# Fitting a helical minibinder to a DUF2254 protein

The surface in question is a patch of neighbouring helices, edged by strands and loops, on a DUF2254 domain-containing protein from Pedobacter endophyticus. An 88-residue minibinder lays two helices across it. Every structure and binding verdict here comes from computation, not experiment.

The target sequence: MWWPVWPETEGSLSPKYTNIHGGQNIDANYYYGFRQLMEVAVKALSPGINDPGTAILSLQVLGHLLKFRSEYYPKHAIVDRDNVSRIFVKERTFEEIFAECIYPIWDYGKHDRLLTMELHHILLLLWTQTTRPVFDKMLNEIRRSTMYQDIELGFKGT

The starting binder: MSKEEKKKRKKRDIEERREEILEFLRERQKRFTKSIKKKMKKLKKKRKKEKEKGEKGESRSENIEIMLRALKRIMSAFEFEIEEIIKQ

Backbone model:
């Protein structure tokens, strides 16, 4: 796994600029850390390892980081509002980070009871902080899953 | 109010919002750092317990080490980014 180069100043007023590597942007250092956590969780959920405890631990760390990331981040607003001609620093949006980190964990863990419930719980916590369409979409997907419905119905039928 | 006065008022409003945003970022940086360090402390305790299991805990201990390195990386990158924003 390779990182983009650290941003270099282009002048006194633009401390950040886009990285030239494959469409990656200058906040790739944040993304690399998020990706490492996602990869730990996905590997732990793999059939050869099957360690949902490790996956849940990594997911909980990701949830903590996503809580912080989901809040208002004014950097883009300042840059866009005042600089018509300045170099625009493109950062991964919250939705991009969320999708790249959470969707693989769900894909590998959707048949694990503990992971299903923990991811649902984390999404509810994130949703109470900031209402984003991505949270609603993921909550609905989890609630439609076979595992989640078995959990909800198991208390009644079995 | 003239067009020029409207422009100056908008610029002043943006600068006031900038200061509010910077104060918000400083408070969030403090909360973020404290929260991440608390998570790292819990992970270090769990890594120690897994190491005490010998071979049975080796895989989970190694994965926790990766999590700790990821947290350090994210914390350092966030501190660097906040410092750069504050300098502006």
């Amino acid at each position: 796994m390779w990182w983009p180069v650290w941003p270099e100043t282009e002048g006194s007023l633009s401390p950040k600029y886009t990285n030239i590597h494959g469409g990656q942007n200058i906040d790739a250092n944040y993304y690399y850390g998020f990706r490492q956590l996602m990869e730990v969780a996905v590997k732990a959920l793999s059939p050869g390892i099957n360690d949902p405890g490790t996956a849940i631990l990594s997911l909980q760390v990701l949830g903590h980081l996503l809580k912080f990331r989901s809040e208002y981040y004014p950097k883009h607003a300042i840059v866009d509002r005042d600089n018509v001609s300045r170099i625009f620093v493109k950062e991964r949006t919250f939705e991009e980070i969320f999708a790249e980190c959470i969707y693989p964990i769900w894909d590998y863990g959707k048949h694990d009871r503990l992971l299903t419930m923990e991811l649902h719980h984390i999404l509810l916590l994130l949703w109470t902080q900031t209402t984003r369409p991505v949270f609603d979409k993921m909550l609905n997907e989890i609630r439609r899953s076979t595992m989640y419905q078995d959990i909800e119905l198991g208390f009644k039928g079995t | 109010m003239s067009k020029e006065e409207k422009k100056k008022r908008k610029k002043r409003d943006i600068e006031e919002r900038r200061e509010e945003i910077l104060e918000f970022l400083r408070e969030r940086q403090k909360r973020f750092t404290k929260s991440i360090k608390k998570k790292m402390k819990k992970l270090k305790k769990k890594r120690k317990k897994e190491k005490e299991k010998g071979e049975k805990g080796e895989s989970r201990s190694e994965n926790i080490e990766i999590m700790l390195r990821a947290l350090k990386r994210i914390m350092s990158a966030f501190e660097f980014e906040i410092e750069e924003i504050i300098k502006q």

Each candidate edits the current lead, initially the starting binder, and is compared with it. Edited residues always belong to the binder, and the residues they touch belong to the target.

## 1. How does serine suit position 74?

This candidate has phenylalanine in place of Ile36, serine in place of Ile74 and leucine in place of Glu84. Ile36 touches Leu65, Ile74 nestles against Tyr30, Gly33, Phe34 and Leu65, and Glu84 is free.

Predicted binding is about the same, so the lead stays. Ser74 hydrogen-bonds to the target's Tyr30 backbone, perhaps offsetting lost packing. The other new residues only graze the target.

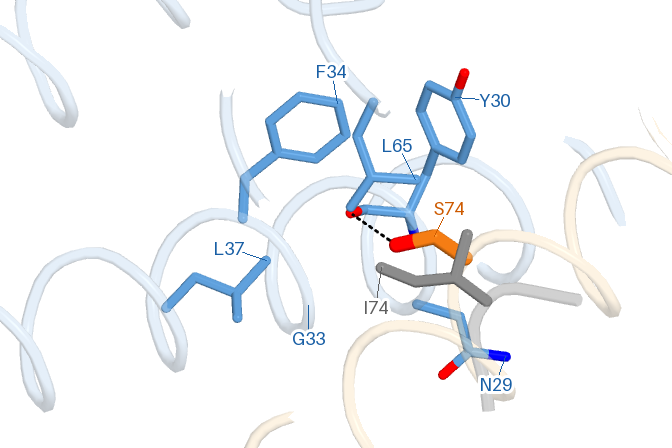
Serine in place of Ile74 near target Tyr30, Phe34 and Leu65, with the old side chain gray, the new one orange and target residues blue. Here and below, any dashes link polar atoms that lie close in one sampled model; the text follows the consensus of the predictions, so the two can differ.

## 2. What do two tryptophans do?

Tryptophan goes in place of both Ile14, which has no lasting contact, and Met67, which lies against Leu37, Leu57 and Ser58.

The result is a poorer predicted binder. Both rings find partners, but the binder shifts and its Lys39 and Leu43 lose contacts. The added bulk may displace the first helix.

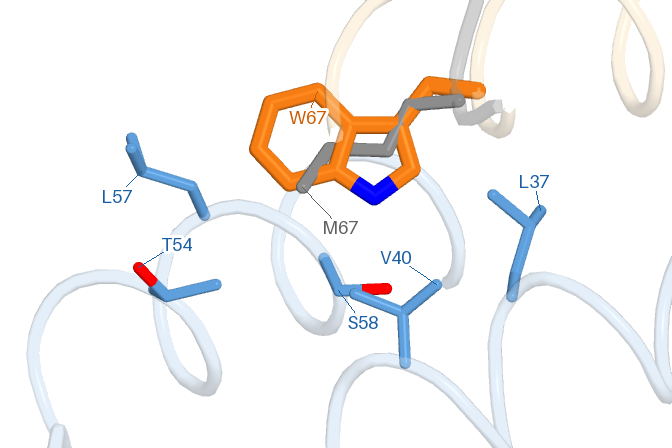
Tryptophan in place of Met67, with target Leu37, Val40, Leu57 and Ser58.

## 3. What about changing neighbours on the second helix?

The edits are asparagine in place of Arg73, which touches Tyr32, and methionine in place of Ile74, in the pocket lined by Tyr30, Gly33, Phe34 and Leu65.

This is a better predicted binder and becomes the current lead. Met74 keeps those partners in a shifted pose, while Asn73 brushes Asn29. A flexible, unbranched chain may fit more comfortably, though either edit could be responsible.

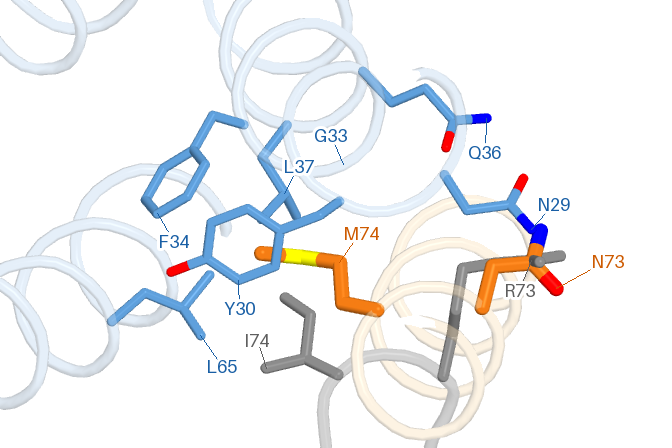
Asparagine in place of Arg73 and methionine in place of Ile74, near target Asn29, Tyr30, Phe34 and Leu65.

## 4. Is there room at positions 21 and 70?

Here tyrosine stands in place of Ile21, which touches Ile78, and isoleucine in place of Ala70, which touches Gln36.

The pair makes a better predicted binder, and both edits carry forward. Tyr21 spans the target's strand residues Ile78 and Val89, while Ile70 reaches Gly33, Gln36 and Leu37. Both plausibly cover more nonpolar surface.

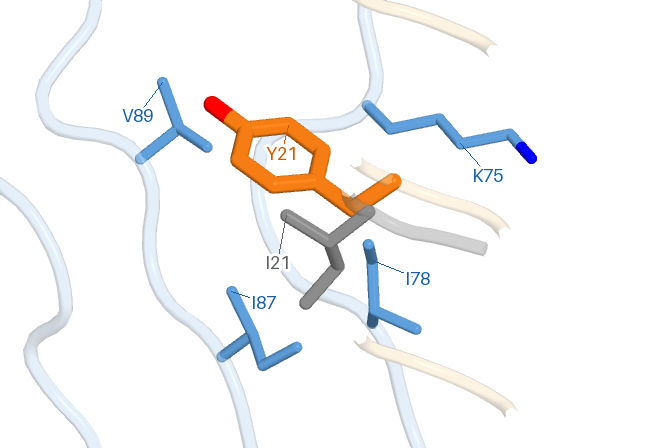
Tyrosine in place of Ile21 near target Ile78 and Val89, with the old binder laid onto the new pose.

## 5. How does lysine suit position 71?

This candidate tries histidine in place of Arg17, isoleucine in place of Glu27 and lysine in place of Leu71. Arg17 touches Ile78 and Val79, Glu27 is free, and Leu71 rests on Val61 and Leu65.

It is a far poorer predicted binder, with no reliable placement on the target. Burying lysine's charge among hydrophobic side chains is the likeliest cause, though it is not tested alone.

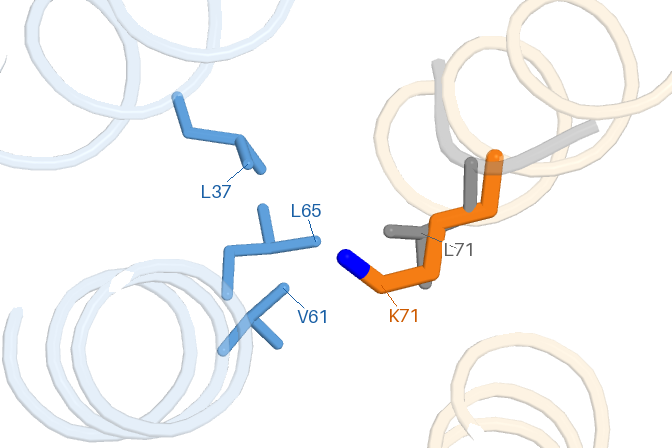
Lysine in place of Leu71, laid onto the earlier pose beside target Leu37, Val61 and Leu65.

## 6. And how does valine suit it?

Valine in place of Leu71 comes with tyrosine in place of Lys10 and aspartate in place of Ser35. Leu71 meets Val61 and Leu65, Lys10 touches Leu13 near the like-charged Arg86, and Ser35 hydrogen-bonds to His64.

A poorer predicted binder results. Tyr10 finds Trp6, Pro7 and Arg86, but Asp35 loses His64 and the shorter Val71 hardly reaches Val61. These central losses probably outweigh the peripheral gain.

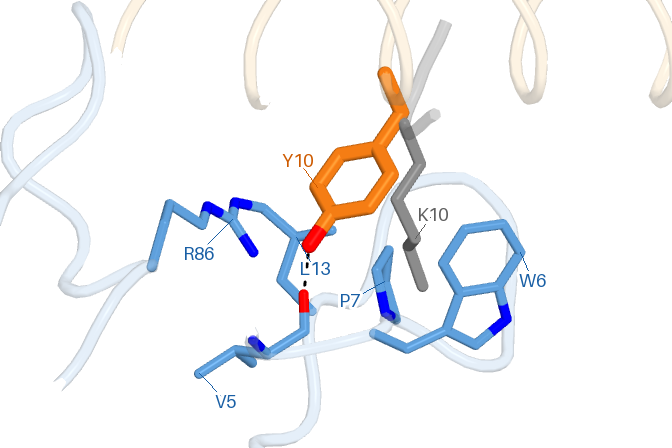
Tyrosine in place of Lys10, with target Trp6, Pro7, Leu13 and Arg86.

## 7. What does glutamine do at position 74?

The candidate carries lysine in place of Arg18, glutamine in place of Met74 and glycine in place of Ile85. Arg18 grazes Ile87, Met74 occupies the Tyr30 pocket, and Ile85 is free.

It is a comparable predicted binder and is not kept. Gln74 retains most of the packing and hydrogen-bonds to the target's Tyr30 backbone, which may compensate for its polarity. Lys18 and Gly85 have no lasting contacts.

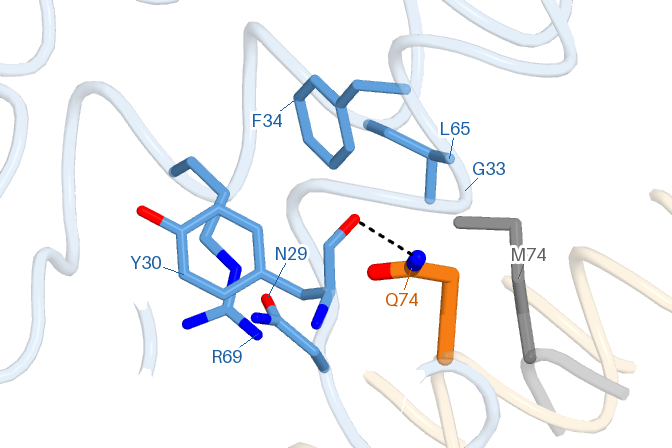
Glutamine in place of Met74, with target Tyr30, Phe34 and Leu65.

## 8. How much does Arg28 matter?

Glutamate goes in place of Lys3, which has no partner, and isoleucine in place of Arg28, which touches Phe68 and Tyr72 and forms a salt bridge with Glu91.

Predicted binding hardly moves, and the lead stands. Glu3 stays free and Ile28 keeps only Phe68, suggesting that the salt bridge is dispensable.

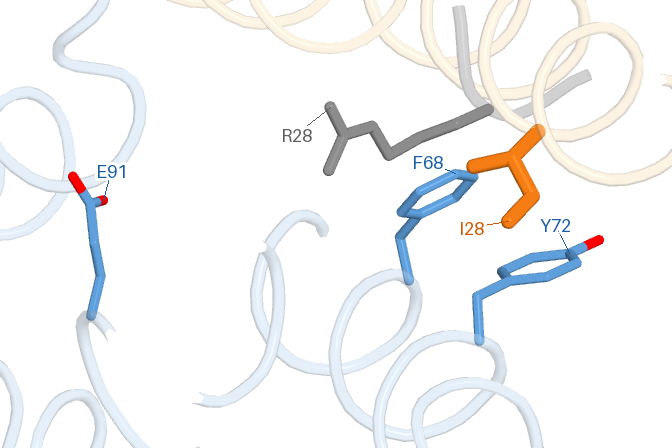
Isoleucine in place of Arg28, with target Phe68, Tyr72 and Glu91.

## 9. What happens with three aliphatic replacements?

Leucine appears in place of both Arg9 and Lys39, and isoleucine in place of Phe78. Arg9 pairs with Asp82, Lys39 lies along Val61 and His64, and Phe78 leans on Tyr30.

This makes a far poorer predicted binder. The pose shifts, Leu9 loses the salt bridge, and the other replacements only skim the target. Shorter side chains may lack the necessary reach.

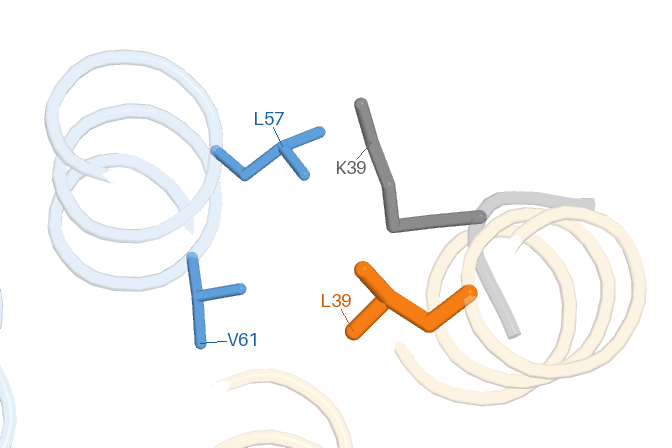
Leucine in place of Lys39 near target Leu57 and Val61, with the old binder laid onto the new pose.

## 10. Does the charge at position 81 matter?

Glutamate in place of the unengaged Lys3 returns, now with glutamine in place of Glu81, which grazes Val89.

The candidate is neither a better nor a poorer predicted binder, and is set aside. Gln81 touches Ile26 and hydrogen-bonds to Glu91, but exposed hydrogen bonds compete with water and may add little.

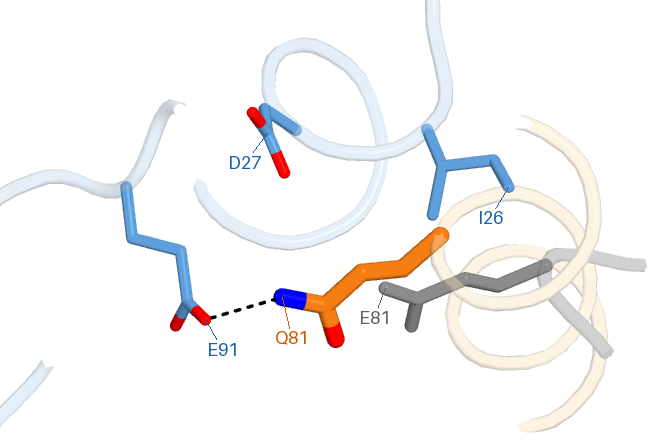
Glutamine in place of Glu81 near target Ile26 and Glu91, with the old binder laid onto the new pose.

## 11. How does arginine suit position 43?

The edits put arginine in place of Leu43, which rests on Val61, and valine in place of Ile66, which brushes Val40.

Together they give a far poorer predicted binder with no dependable pose. A large charged group against the target's hydrophobic Leu57 and Val61 seems a likelier cause than the small trim at 66.

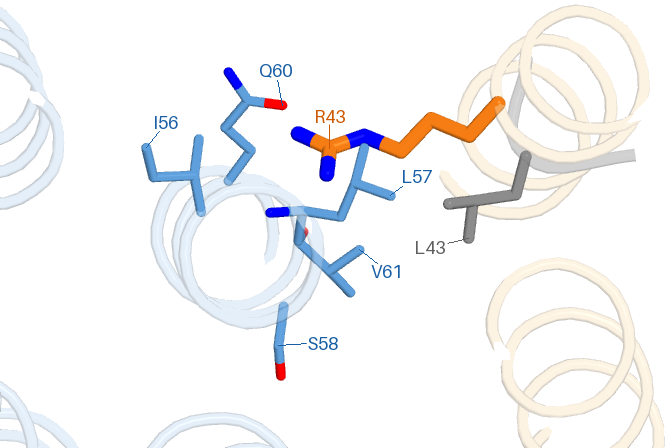
Arginine in place of Leu43, laid onto the earlier pose beside target Leu57, Gln60 and Val61.

## 12. What if two arginines become uncharged?

Tyrosine in place of Arg17 and leucine in place of Arg31 join glutamate in place of the unengaged Lys3. Arg17 touches Ile78 and Val79, while Arg31 touches Phe68 and Tyr72.

This candidate is a better predicted binder, and all three edits enter the current lead. Tyr17 spreads over Ile78, Asp80, Arg86 and Ile87, Leu31 keeps its aromatic partners, and the binder's Glu20 gains a salt bridge with target Lys75. Glu3 remains free, so improved packing at 17 or 31 is the likelier explanation.

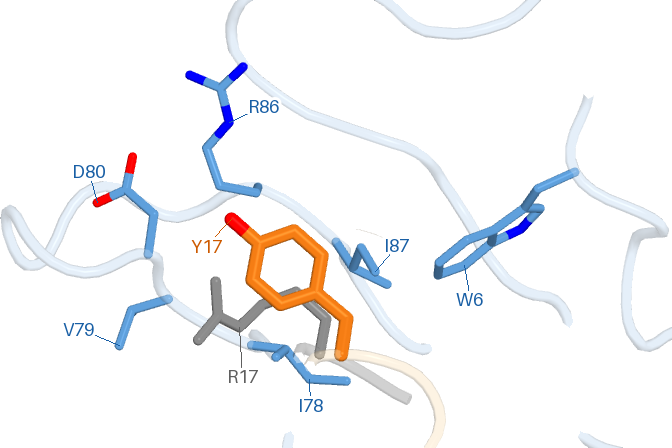
Tyrosine in place of Arg17 near target Ile78, Asp80, Arg86 and Ile87, with the old binder laid onto the new pose.

## 13. How does a ring suit position 70?

This candidate has glycine in place of Leu25, tyrosine in place of Ile70 and alanine in place of Glu81. Leu25 grazes Ile26, Ile70 meets Gly33, Gln36 and Leu37, and Glu81 now hydrogen-bonds to Asn25.

It is a far poorer predicted binder and cannot be placed reliably. Tyrosine may overfill the space, though glycine could also loosen the helix, and alanine cannot make glutamate's side-chain hydrogen bonds.

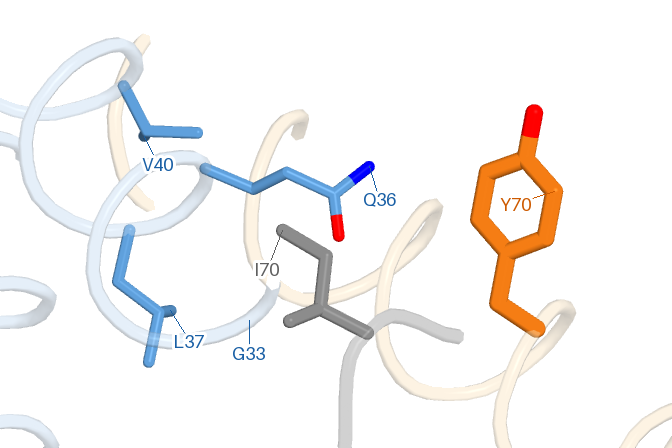
Tyrosine in place of Ile70, laid onto the earlier pose beside target Gly33, Gln36 and Leu37.

## 14. How much does Arg60 contribute?

Arginine goes in place of Lys39, beside Val61 and His64, and glycine in place of Arg60, which pairs with Asp51, hydrogen-bonds to Thr54 and touches Gly53 and Leu57.

The outcome is a similar predicted binder, leaving the lead unchanged. Arg39 keeps Val61, while Gly60 loses its contacts. The binder's Leu43 gains target Leu57, but the contacts do not fully explain this tolerance.

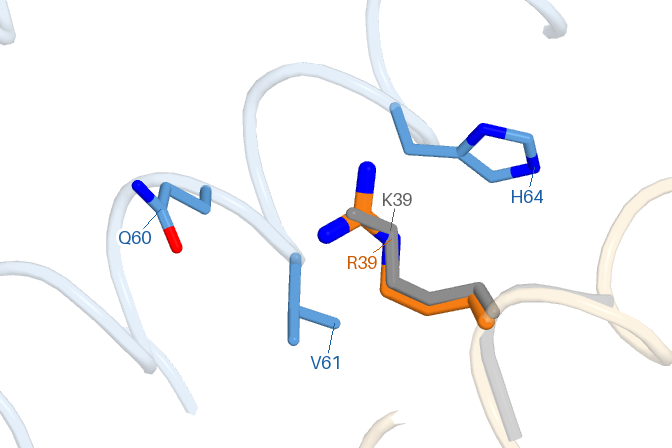
Arginine in place of Lys39, with target Gln60, Val61 and His64.

## 15. What does phenylalanine do at position 74?

Phenylalanine in place of Met74, in the Tyr30 pocket, accompanies arginine in place of Glu16 and methionine in place of Arg28. Glu16 pairs with Arg81, and Arg28 engages Tyr31, Pro74 and Glu91.

The predicted binder is far poorer. Phe74 keeps the pocket contacts, but the pose shifts, Arg16 has no partner and Met28 touches only Phe68. Since isoleucine is tolerated at 28 in an earlier lead, suspicion falls on the rigid ring or the charge reversal.

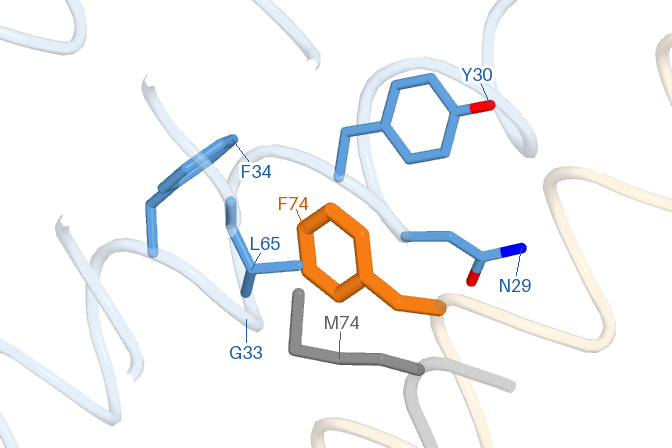
Phenylalanine in place of Met74, with target Tyr30, Gly33, Phe34 and Leu65.

## 16. And what does tryptophan do there?

Tryptophan stands in place of Met74, and tyrosine in place of both Lys10 and Ser35. Met74 fills the Tyr30 pocket, Lys10 touches Glu10, and Ser35 meets His64 and Phe68.

This is a far poorer predicted binder. Trp74 hydrogen-bonds to the Tyr30 backbone, Tyr35 holds His64 and Tyr10 grazes Trp6, but the binder shifts and its Glu20 and Tyr21 lose target Ile78. Bulk at 74 or 35 may pry the surfaces apart.

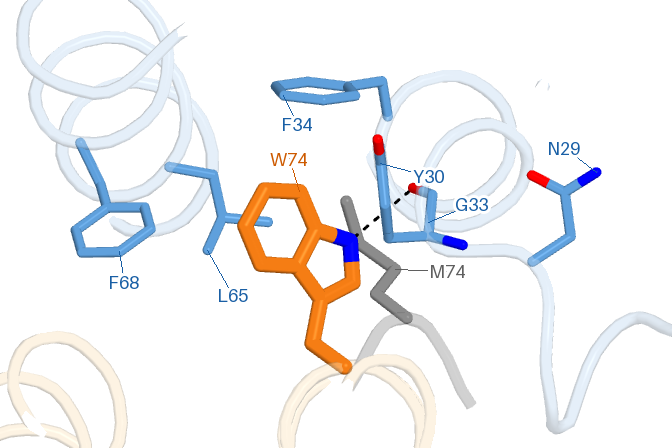
Tryptophan in place of Met74, with target Tyr30, Phe34, Leu65 and Phe68.

## What this target wants

The best design is candidate 12, which also carries the edits of candidates 3 and 4 and is a far better predicted binder than the start.

Its sequence: MSEEEKKKRKKRDIEEYREEYLEFLRERQKLFTKSIKKKMKKLKKKRKKEKEKGEKGESRSENIEIMLRILKNMMSAFEFEIEEIIKQ

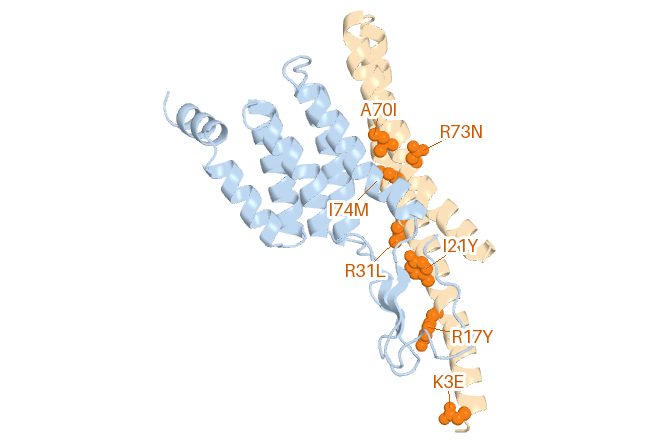
The final complex, target pale blue and binder pale orange, with side chains that differ from the start as orange spheres.

Edits always arrive in groups, so preferences at single positions are inferences. The predictions favor a medium-sized hydrophobic core: binder Leu43, Met67, Ile70, Leu71 and Met74 against the target's helices. Position 74 also tolerates serine or glutamine, which can hydrogen-bond to the target backbone.

Aromatic rings are favored at binder positions 17 and 21, where tyrosines cover the strands around target Ile78. The predictions also favor leucine at 31, serine at 35, a long lysine or arginine at 39 and phenylalanine at 78. The salt bridges from binder Arg28 and Arg60 appear optional.

The changes to avoid, going by these predictions, are positive charge at 43 or 71, a shorter side chain at 71, and bulky rings at 67, 70 or 74.